# Reading a nanobody interface on a winged helix-turn-helix protein

The target is a winged helix-turn-helix domain-containing protein from Holdemanella: MLKENIVDDSYLQFQDILLNKKEETLSCKNIKYQLSKYECSILSLLIRSELNTVPIWLVIEKVWQNMVDVDVKTVSLYISYVNRKLKALDSKAYIKFDEENIELCVNI

The binder is a 125-residue nanobody, numbered sequentially along the chain, which began as: QVQLVESGGGVVQPGRSLRLSCAASGSISNIERMGWYRQAPGKQRELVASIYIKNGYTNYADSVKGRFTISRDNSKNTMYLQMNSLKPEDTAVYYCYARVLERRPDGSLIYRAYWGQGTQVTVSS

Backbone model:
């Protein structure tokens, strides 16, 4: 459907999932879920990042954009929301979280 | 628990340079990022430049790329913003900030933001 060389980068693809940044939707196998703004931002950042890996401080800076204190538990909560939607889509993709990084991974 | 003190602001003519400094003190060992934001009258505060402490990666707003340089002196816990080719649009209060990873007593982690008091930069003929 969408080529990576299209000037409008509203769509991002990783493995079996398609992220629509404009509509904030995540789809796999003709099933579609609405994402929250934060969920969409986290996935967008992961898909575009080298090795699909992002340090936690960068997630906070890009997604929360700012100036306020951010509990790491809040980051992990949004990761769990995305993972629940990925599981519900029966996707191979999942996000791995540790104290330092998040990584968009594939189950074999 | 981190104190940030800015200096180096002032009034200059367009095309001139200024160098801002930000000295960090207190519990500085867990600083992850430092940087500069600015706020012009009637505008929202915007990122100018930042530097990641572990590897020195820098990030700049498009409006300042090629003109501003962020740097750090590890021995003095001081961060600098060299501002060259200043334009009237650069007029703002400039704030130093630090992002710190802290462990709370219950073991949970929080990324706290610390701010300096701000220093005025005015670019006017």
């Amino acid at each position: 459907m969408l080529k990576e060389n299209i000037v409008d980068d509203s769509y991002l693809q990783f493995q079996d999932i398609l992220l629509n940044k404009k509509e904030e939707t995540l789809s796999c196998k003709n099933i579609k879920y609405q994402l929250s703004k934060y969920e969409c931002s986290i996935l967008s950042l992961l898909i575009r990042s080298e090795l699909n890996t992002v340090p936690i401080w960068l997630v906070i800076e890009k997604v929360w954009q700012n100036m306020v204190d951010v509990d790491v538990k809040t980051v992990s909560l949004y990761i769990s929301y995305v993972n629940r939607k990925l599981k519900a889509l029966d996707s191979k993709a999942y996000i791995k979280f540790d104290e330092e990084n998040i990584e968009l991974c594939v189950n074999i | 628990q981190v104190q940030l003190v800015e200096s180096g602001g002032g009034v200059v003519q367009p095309g001139r340079s200024l160098r801002l400094s930000c000295a960090a003190s207190g519990s500085i060992s867990n600083i992850e990022r430092m940087g500069w934001y600015r706020q012009a009258p009637g505008k929202q505060r915007e990122l100018v430049a930042s530097i990641y402490i572990k590897n020195g990666y820098t990030n700049y707003a498009d409006s300042v790329k090629g003109r501003f340089t962020i740097s750090r002196d590890n021995s003095k816990n001081t961060m600098y913003l060299q501002m060259n080719s200043l334009k009237p649009e650069d007029t703002a209060v400039y704030y130093c900030y630090a992002r710190v990873l802290e462990r709370r007593p219950d073991g949970s982690l929080i990324y706290r933001a610390y701010w300096g008091q701000g220093t005025q930069v005015t670019v006017s003929s």

Every structure and every outcome described here was computed, and nothing was measured at the bench.

The modelled site joined a helical stretch of the target, including Ile56, Trp57, Ile60 and Glu61, to the loop from Gln65 to Asp71 and to Val72 just beyond it. It offered greasy and aromatic surface beside several acidic residues. The starting binder covered it mostly with CDR3. Its Tyr111 sat among the hydrophobic residues, while its Arg104 and Arg112 paired with target Asp71 and Asp69. CDR1 and CDR2 leaned on Trp57, and framework residues Tyr37 and Trp115 rested on Met67.

## Tyr111 and Arg99 in CDR3

The first trial made the mutation Y111W. The binder's Tyr111 packed against target Ile56, Trp57, Ile60 and Val72, and its backbone paired with that of Val70. With Y111W in place, the binder was predicted to bind the target worse, so the start remained the best design so far. The model settled on no trustworthy arrangement for Trp111. Tryptophan is also aromatic but bulkier, so it may not have fitted the space that tyrosine filled.

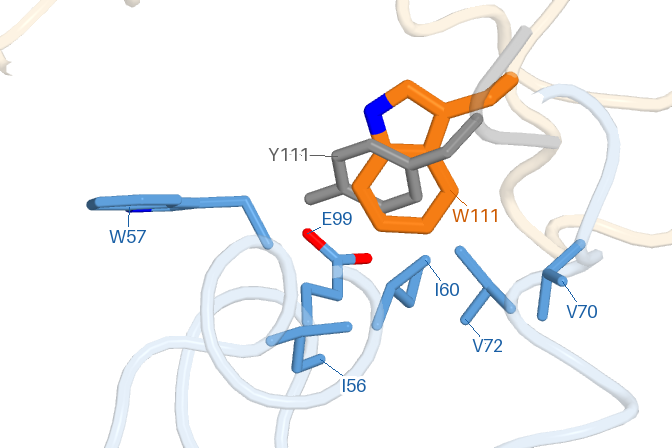
Close-up of Y111W, with target residues Ile56, Trp57, Ile60, Val70, Val72 and Glu99; the old side chain is gray, the new one orange and the target blue. Each close-up shows one of several predicted models, with close polar atoms joined by dashes; only those that persist from model to model count as bonds in the text.

The second trial, R99L, changed another CDR3 residue. The side chain of Arg99 hydrogen-bonded to the target backbone at Val68. The predicted effect of R99L on binding was negative, and the mutation was dropped. The contacts of Leu99 could not be read with confidence, but leucine has no polar group with which to replace that hydrogen bond, which probably counted against it.

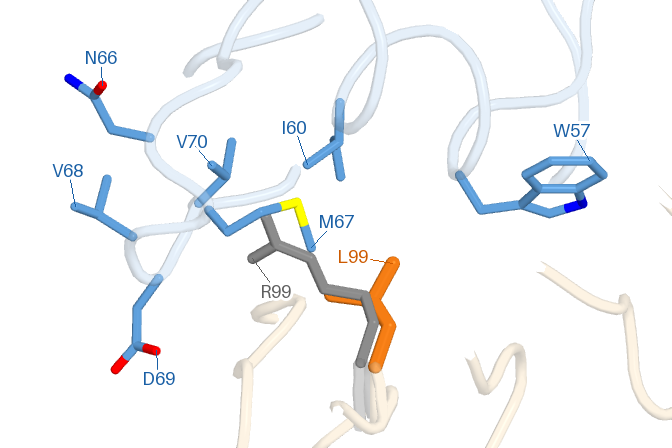
Close-up of R99L beside target residues Trp57, Ile60, Asn66, Met67, Val68, Asp69 and Val70.

## CDR1 beside Trp57

The third trial was E32R. In CDR1, Glu32 made only marginal contact with target Trp57, while nearby Lys54 of CDR2 held a salt bridge to target Glu100. Judged against the best design so far, E32R conferred a large predicted improvement in binding, and it was carried forward. Arg32 now formed the salt bridge with Glu100, and Lys54 gave its own up. The likely reason is charge: the mutation swapped a negative side chain for a positive one near an acidic residue.

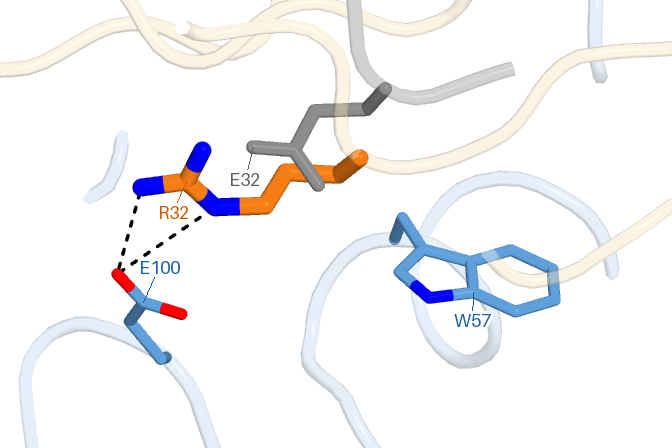
Close-up of E32R, with target residues Trp57 and Glu100.

## Arg99 and Tyr111 with Arg32 in place

The fourth trial repeated R99L on the new background. Here Arg99 did more than before: it packed on target Trp57, and its side chain hydrogen-bonded to the backbone of Gln65, Asn66 and Val68. With R99L, the binder's engagement with the target was predicted to be badly impaired, and arginine stayed. Again no reliable contacts emerged for Leu99. The loss of several polar contacts at once is a reasonable explanation.

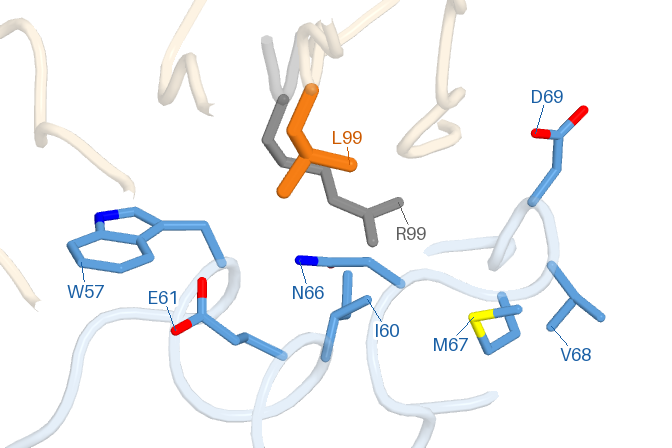
Close-up of R99L on the Arg32 background, with target residues Trp57, Ile60, Glu61, Asn66, Met67, Val68 and Asp69.

The fifth trial was Y111D. Tyr111 still packed on Ile56, Trp57, Ile60 and Val72 and paired with the backbone of Val70, and its side chain now also hydrogen-bonded to the backbone of target Glu99. Here Y111D was predicted to lower binding by a wide margin, and it was not kept. No dependable pose was found. Aspartate is small and charged, a poor substitute for an aromatic ring among hydrophobic residues.

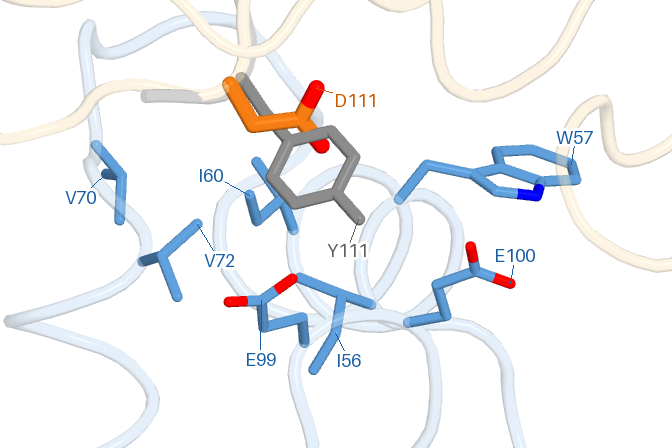
Close-up of Y111D, with target residues Ile56, Trp57, Ile60, Val70, Val72, Glu99 and Glu100.

## The surface around Trp57 and Glu61

The sixth trial combined R33V/Y52A/R99L/A113T. Arg33 packed on target Trp57 and Glu61 and formed a salt bridge with Glu61. Tyr52 packed on Pro55 and Trp57. Arg99 made the contacts just described, and the backbone of Ala113 hydrogen-bonded to Asp69. After the four changes, the binder was predicted to hold the target more tightly than the best design so far, and it took that place.

Val33, Ala52 and Leu99 all packed on Trp57, with Leu99 also reaching Ile60, and Thr113 kept the backbone bond. Elsewhere, Tyr37 gained a hydrogen bond to the backbone of Gln65, Leu47 packed on Glu61, and Ser50 hydrogen-bonded to Glu61, while Arg103 lost a salt bridge with Glu99. Smaller, nonpolar side chains may have let the surfaces sit closer, though the trial cannot divide credit among the four.

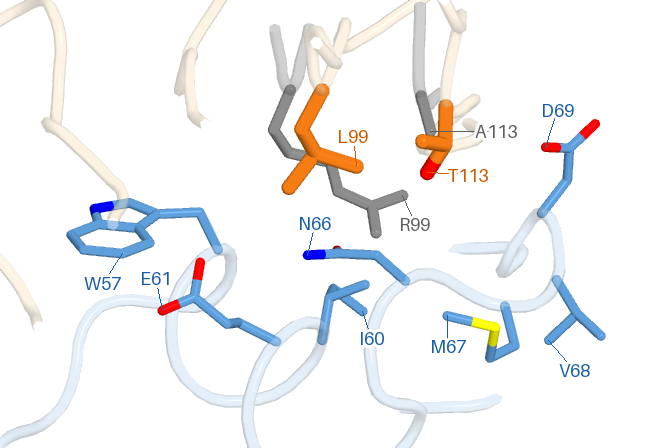
Close-up of R99L and A113T, with target residues Trp57, Ile60, Glu61, Asn66, Met67, Val68 and Asp69.

The seventh trial, Y57D, moved to the edge of CDR2, where Tyr57 packed on target Met1. With Y57D, the binder was predicted to bind about the same, and the mutation was not carried forward. Asp57 made no steady contact with the target, which suggests that the tyrosine's contact with Met1 had been worth little.

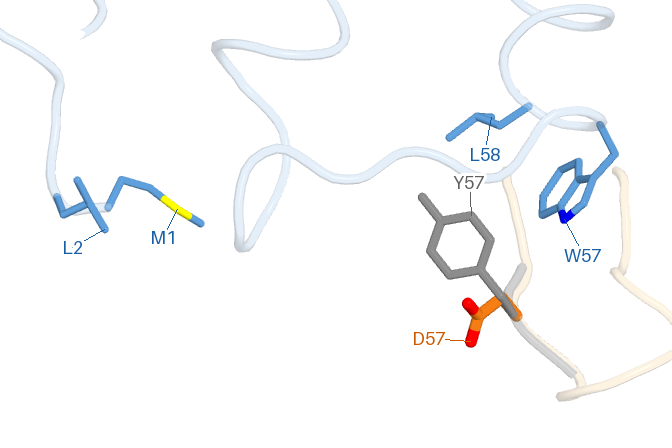
Close-up of Y57D, with target residues Met1, Leu2, Trp57 and Leu58.

The eighth trial paired R32Y/Y97A. By this stage Arg32 only grazed target Trp57, while Tyr97 of CDR3 hydrogen-bonded to Glu61. The predicted effect of the pair on binding was negative, and the best design so far stood. Neither new residue held a steady contact, and Tyr37 lost its bond to the backbone of Gln65. Alanine cannot make the side-chain hydrogen bond that tyrosine can, a plausible part of the cost, but the two mutations were not separated.

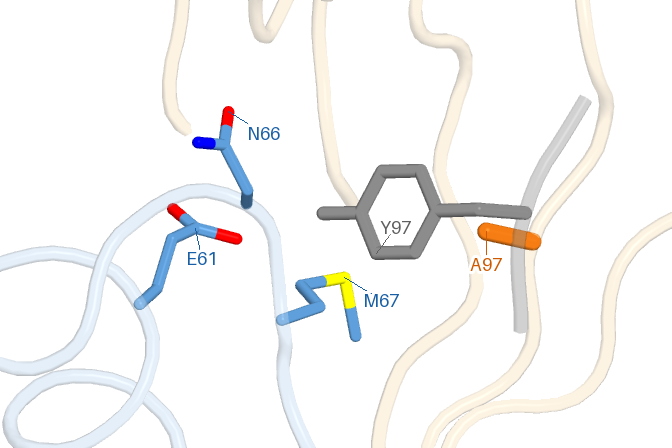
Close-up of Y97A, with target residues Glu61, Asn66 and Met67.

## From the CDR1 edge to the core of CDR3

The ninth trial was I28T, in a part of CDR1 where Ile28 had no steady contact with the target. Judged against the best design so far, I28T conferred no clear predicted change, and it was left out. Thr28 touched nothing steadily either, in keeping with a position outside the interface.

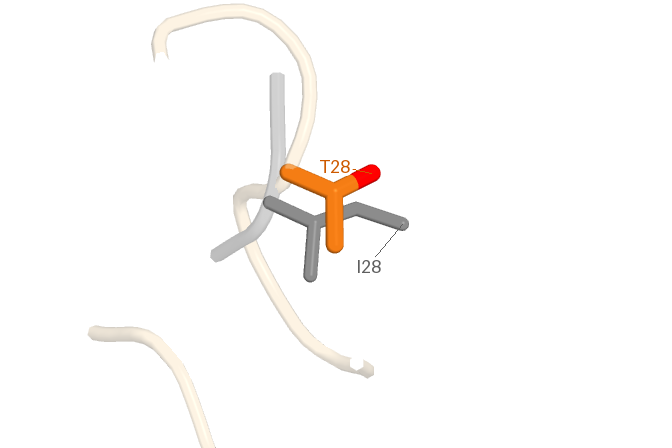
Close-up of I28T, where no target residue lies close enough to be drawn.

The tenth trial brought together V33I/Y97G/L101R/I110S. Val33 packed on target Trp57, Tyr97 hydrogen-bonded to Glu61, Leu101 brushed Val72, and Ile110 packed on Asp69 and Asp71. With all four changes, engagement was predicted to be severely impaired, and none was kept. The model gave no pose firm enough to interpret. Glycine and serine offer much less side chain than the residues they replaced, which may have contributed, but no single change can be blamed.

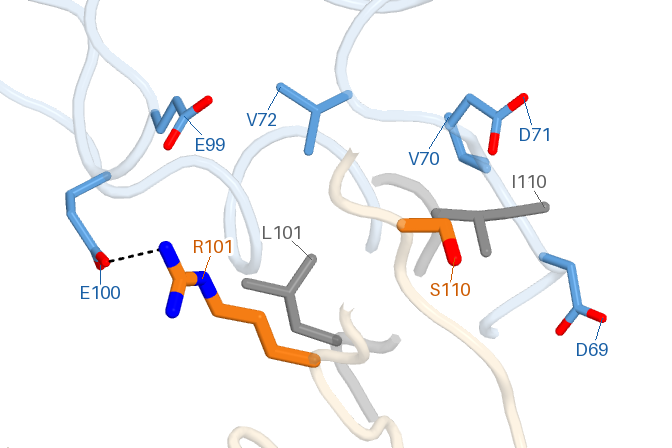
Close-up of I110S and L101R, with target residues Asp69, Val70, Asp71, Val72, Glu99 and Glu100.

The eleventh trial was Y57V/L109Y/I110H/Y111M. Tyr57 touched Met1, Leu109 packed on Val72 and paired with its backbone, Ile110 lay against Asp69 and Asp71, and Tyr111 kept its hydrophobic contacts and its backbone pairing with Val70. Here the combination was predicted to lower binding greatly, and it was set aside. No contacts could be assigned with confidence. Methionine lacks tyrosine's aromatic ring, one possible factor among four changes.

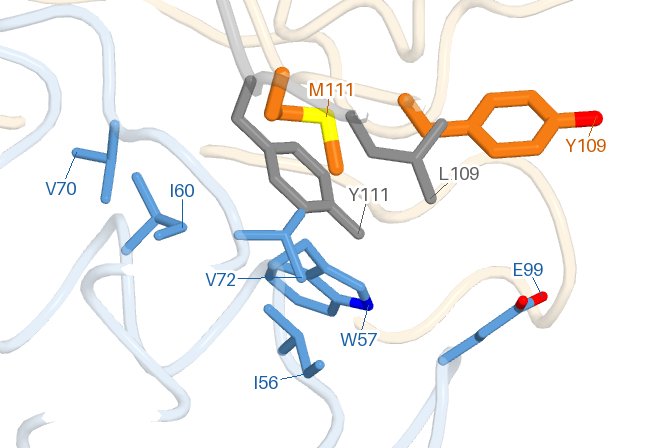
Close-up of Y111M and L109Y, laid onto the earlier design's pose, with target residues Ile56, Trp57, Ile60, Val70, Val72 and Glu99.

The twelfth trial joined Y57W/Y111Q, again replacing the tyrosine beside Met1 and the one in the hydrophobic site. After these changes, the binder was predicted to hold the target far more loosely than the best design so far, which stayed in place. The binder's Trp57 packed on the target's own Trp57. Gln111 kept the backbone pairing with Val70 and its packing on Trp57 and Ile60, but lost Ile56 and Val72. Ser50 and Asn59 lost hydrogen bonds to Glu61, and Leu99 shifted from Ile60 to Asn66, while Arg103 regained its salt bridge with Glu99. Glutamine is polar and not aromatic, so it probably suited the greasy surface less well.

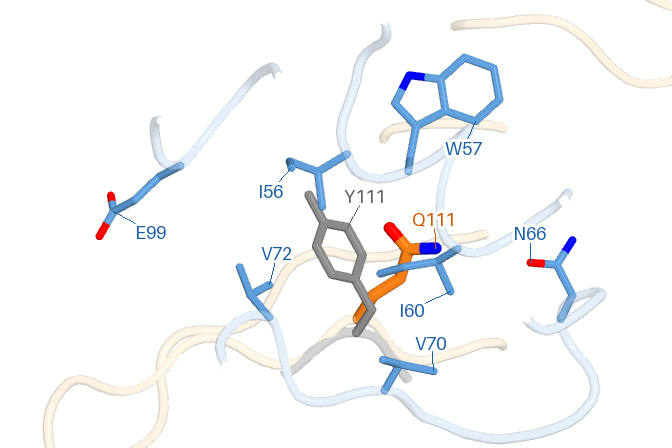
Close-up of Y111Q, with target residues Ile56, Trp57, Ile60, Asn66, Val70, Val72 and Glu99.

## CDR2 and the neighbouring CDR3 loop

The thirteenth trial was S50V. Ser50, in CDR2, hydrogen-bonded to target Glu61. With S50V, the binder was predicted to bind about the same, and serine was retained. Val50 made no steady contact, and the hydrogen bonds from Asn59 and Tyr97 to Glu61 disappeared too. The contacts alone do not explain why so little changed.

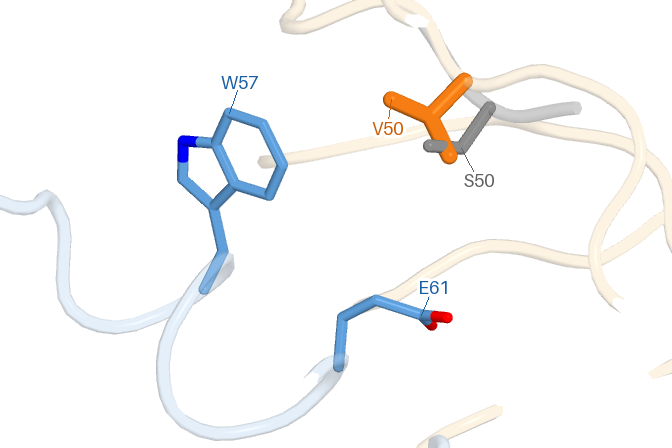
Close-up of S50V, with target residues Trp57 and Glu61.

The fourteenth trial was Y57D/V100T. Tyr57 packed on Met1, while Val100 in CDR3 had no steady contact. The predicted effect of the pair on binding was positive, and both mutations were carried forward. Neither Asp57 nor Thr100 touched the target steadily, and Leu99 lost its packing on Ile60, so the contacts offer no explanation. Y57D alone had made little difference on this same background, which points to V100T or to the two together.

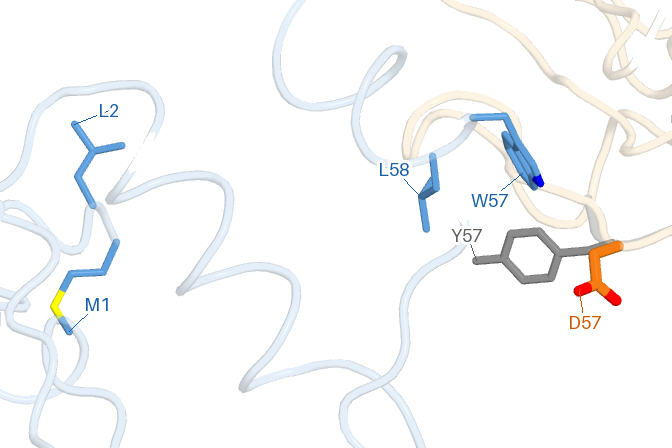
Close-up of Y57D, with target residues Met1, Leu2, Trp57 and Leu58.

## The CDR3 tip and the wider paratope

The fifteenth trial was S108D, at a CDR3 position with no steady contact. Judged against the best design so far, S108D conferred no clear predicted change, and it was not adopted. Asp108 did pack on target Lys73 and form a salt bridge with it, a sensible match of charges. The cost of stripping water from both groups may have offset the gain.

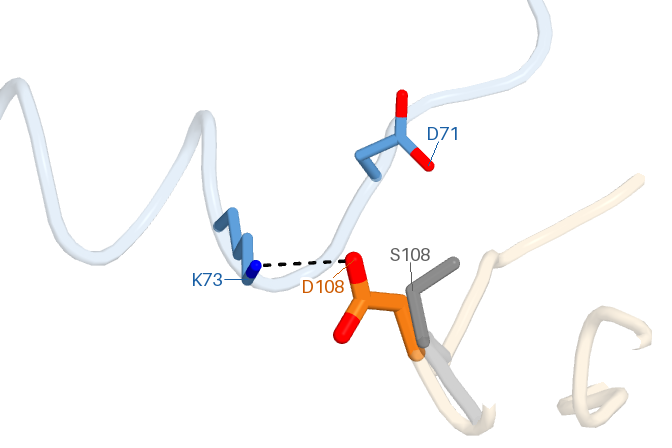
Close-up of S108D, with target residues Asp71 and Lys73.

The sixteenth trial combined S50G/A52I/Y97W/L101E. Ser50 hydrogen-bonded to Glu61, Ala52 packed on Trp57, Tyr97 both bonded to Glu61 and packed on Asn66, and Leu101 grazed Val72. With these changes, engagement was predicted to be severely impaired, and the best design so far was unchanged. No reliable pose was available. Bulkier residues at 52 and 97 may have crowded the site, but the mutations cannot be told apart.

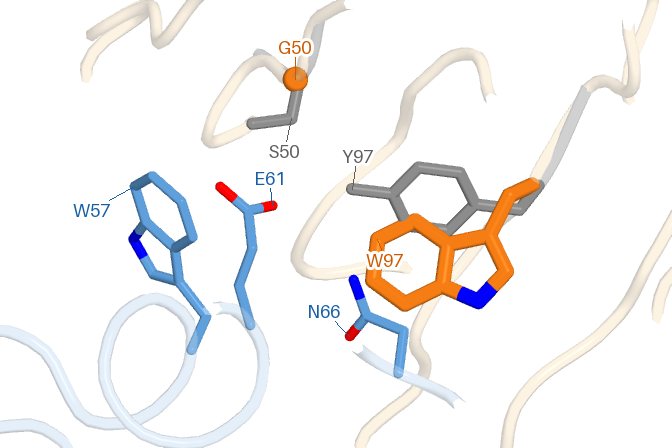
Close-up of Y97W and S50G, laid onto the earlier design's pose, with target residues Trp57, Glu61 and Asn66.

The seventeenth trial was A52K/L99F/I110V/T113G. Ala52 and Leu99 packed on Trp57, Ile110 on Asp69 and Asp71, and the backbone of Thr113 bonded to Asp69. Here the combination was predicted to lower binding greatly, and it was not kept. The whole pose shifted. Lys52 skimmed Glu100 and Asn101, Phe99 spread over Ile56, Trp57 and Ile60, Val110 added Val70 to its contacts, and Gly113 kept only a slight touch on Val68. Leu47 and Ser50 moved onto Trp57 and Tyr111 reached Val75, but Tyr37 lost both its bond to the Gln65 backbone and its packing on Met67. Larger side chains at 52 and 99 may have forced the shift.

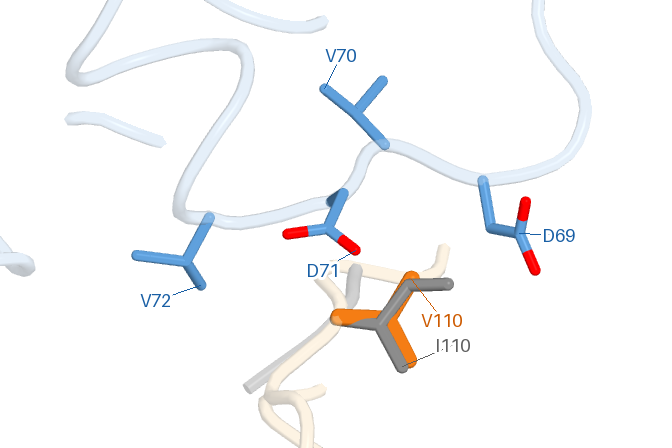
Close-up of I110V, with target residues Asp69, Val70, Asp71 and Val72.

## The overall best design

The best design overall came from the fourteenth trial. It carries E32R, R33V, Y52A, Y57D, R99L, V100T and A113T, and was predicted to bind far better than the start: QVQLVESGGGVVQPGRSLRLSCAASGSISNIRVMGWYRQAPGKQRELVASIAIKNGDTNYADSVKGRFTISRDNSKNTMYLQMNSLKPEDTAVYYCYALTLERRPDGSLIYRTYWGQGTQVTVSS

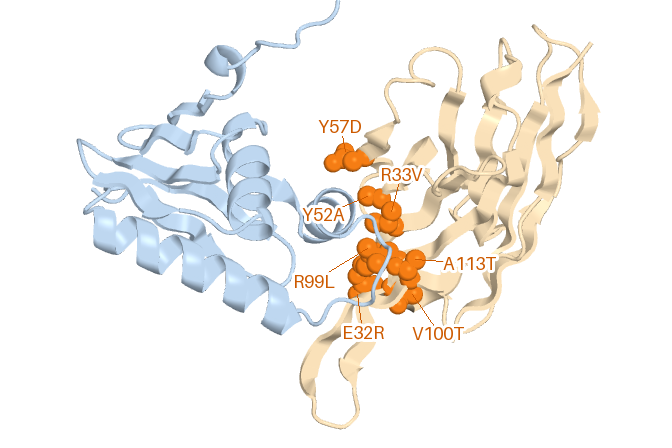
The whole final complex, with the target pale blue, the binder pale orange, and the side chains that differ from the start shown as orange spheres.

## What this target wants from a binder

The predictions favor a tyrosine at binder position 111, set among Ile56, Ile60 and Val72. Tryptophan and aspartate each ranked worse alone, and methionine and glutamine did so in combinations. Around Trp57, they favor compact, nonpolar residues: Val33, Ala52 and Leu99. These arrived together, however, and Leu99 did poorly while Arg33, Tyr52 and Ala113 were still present, so it seems to depend on its neighbours. Groups that put isoleucine or lysine at 52, or phenylalanine at 99, ranked far worse.

Positive charge suits the acidic parts of the site. Arg32 in place of glutamate gave a large predicted gain, and Arg104 and Arg112 remained paired with Asp71 and Asp69 in the final model, though neither was tested. Tyr97 is best kept for its contact with Glu61, since every group that replaced it ranked worse. Ser50 bonds to the same glutamate but looks less critical.

Along the loop, the safer course is to keep Leu109, Ile110 and Thr113, whose replacements failed only in groups. Positions 28, 57 and 108 appear tolerant, and contacts gained there promise little. The main things to avoid are a charge at 111, added bulk against Trp57, and several simultaneous changes to the CDR3 core.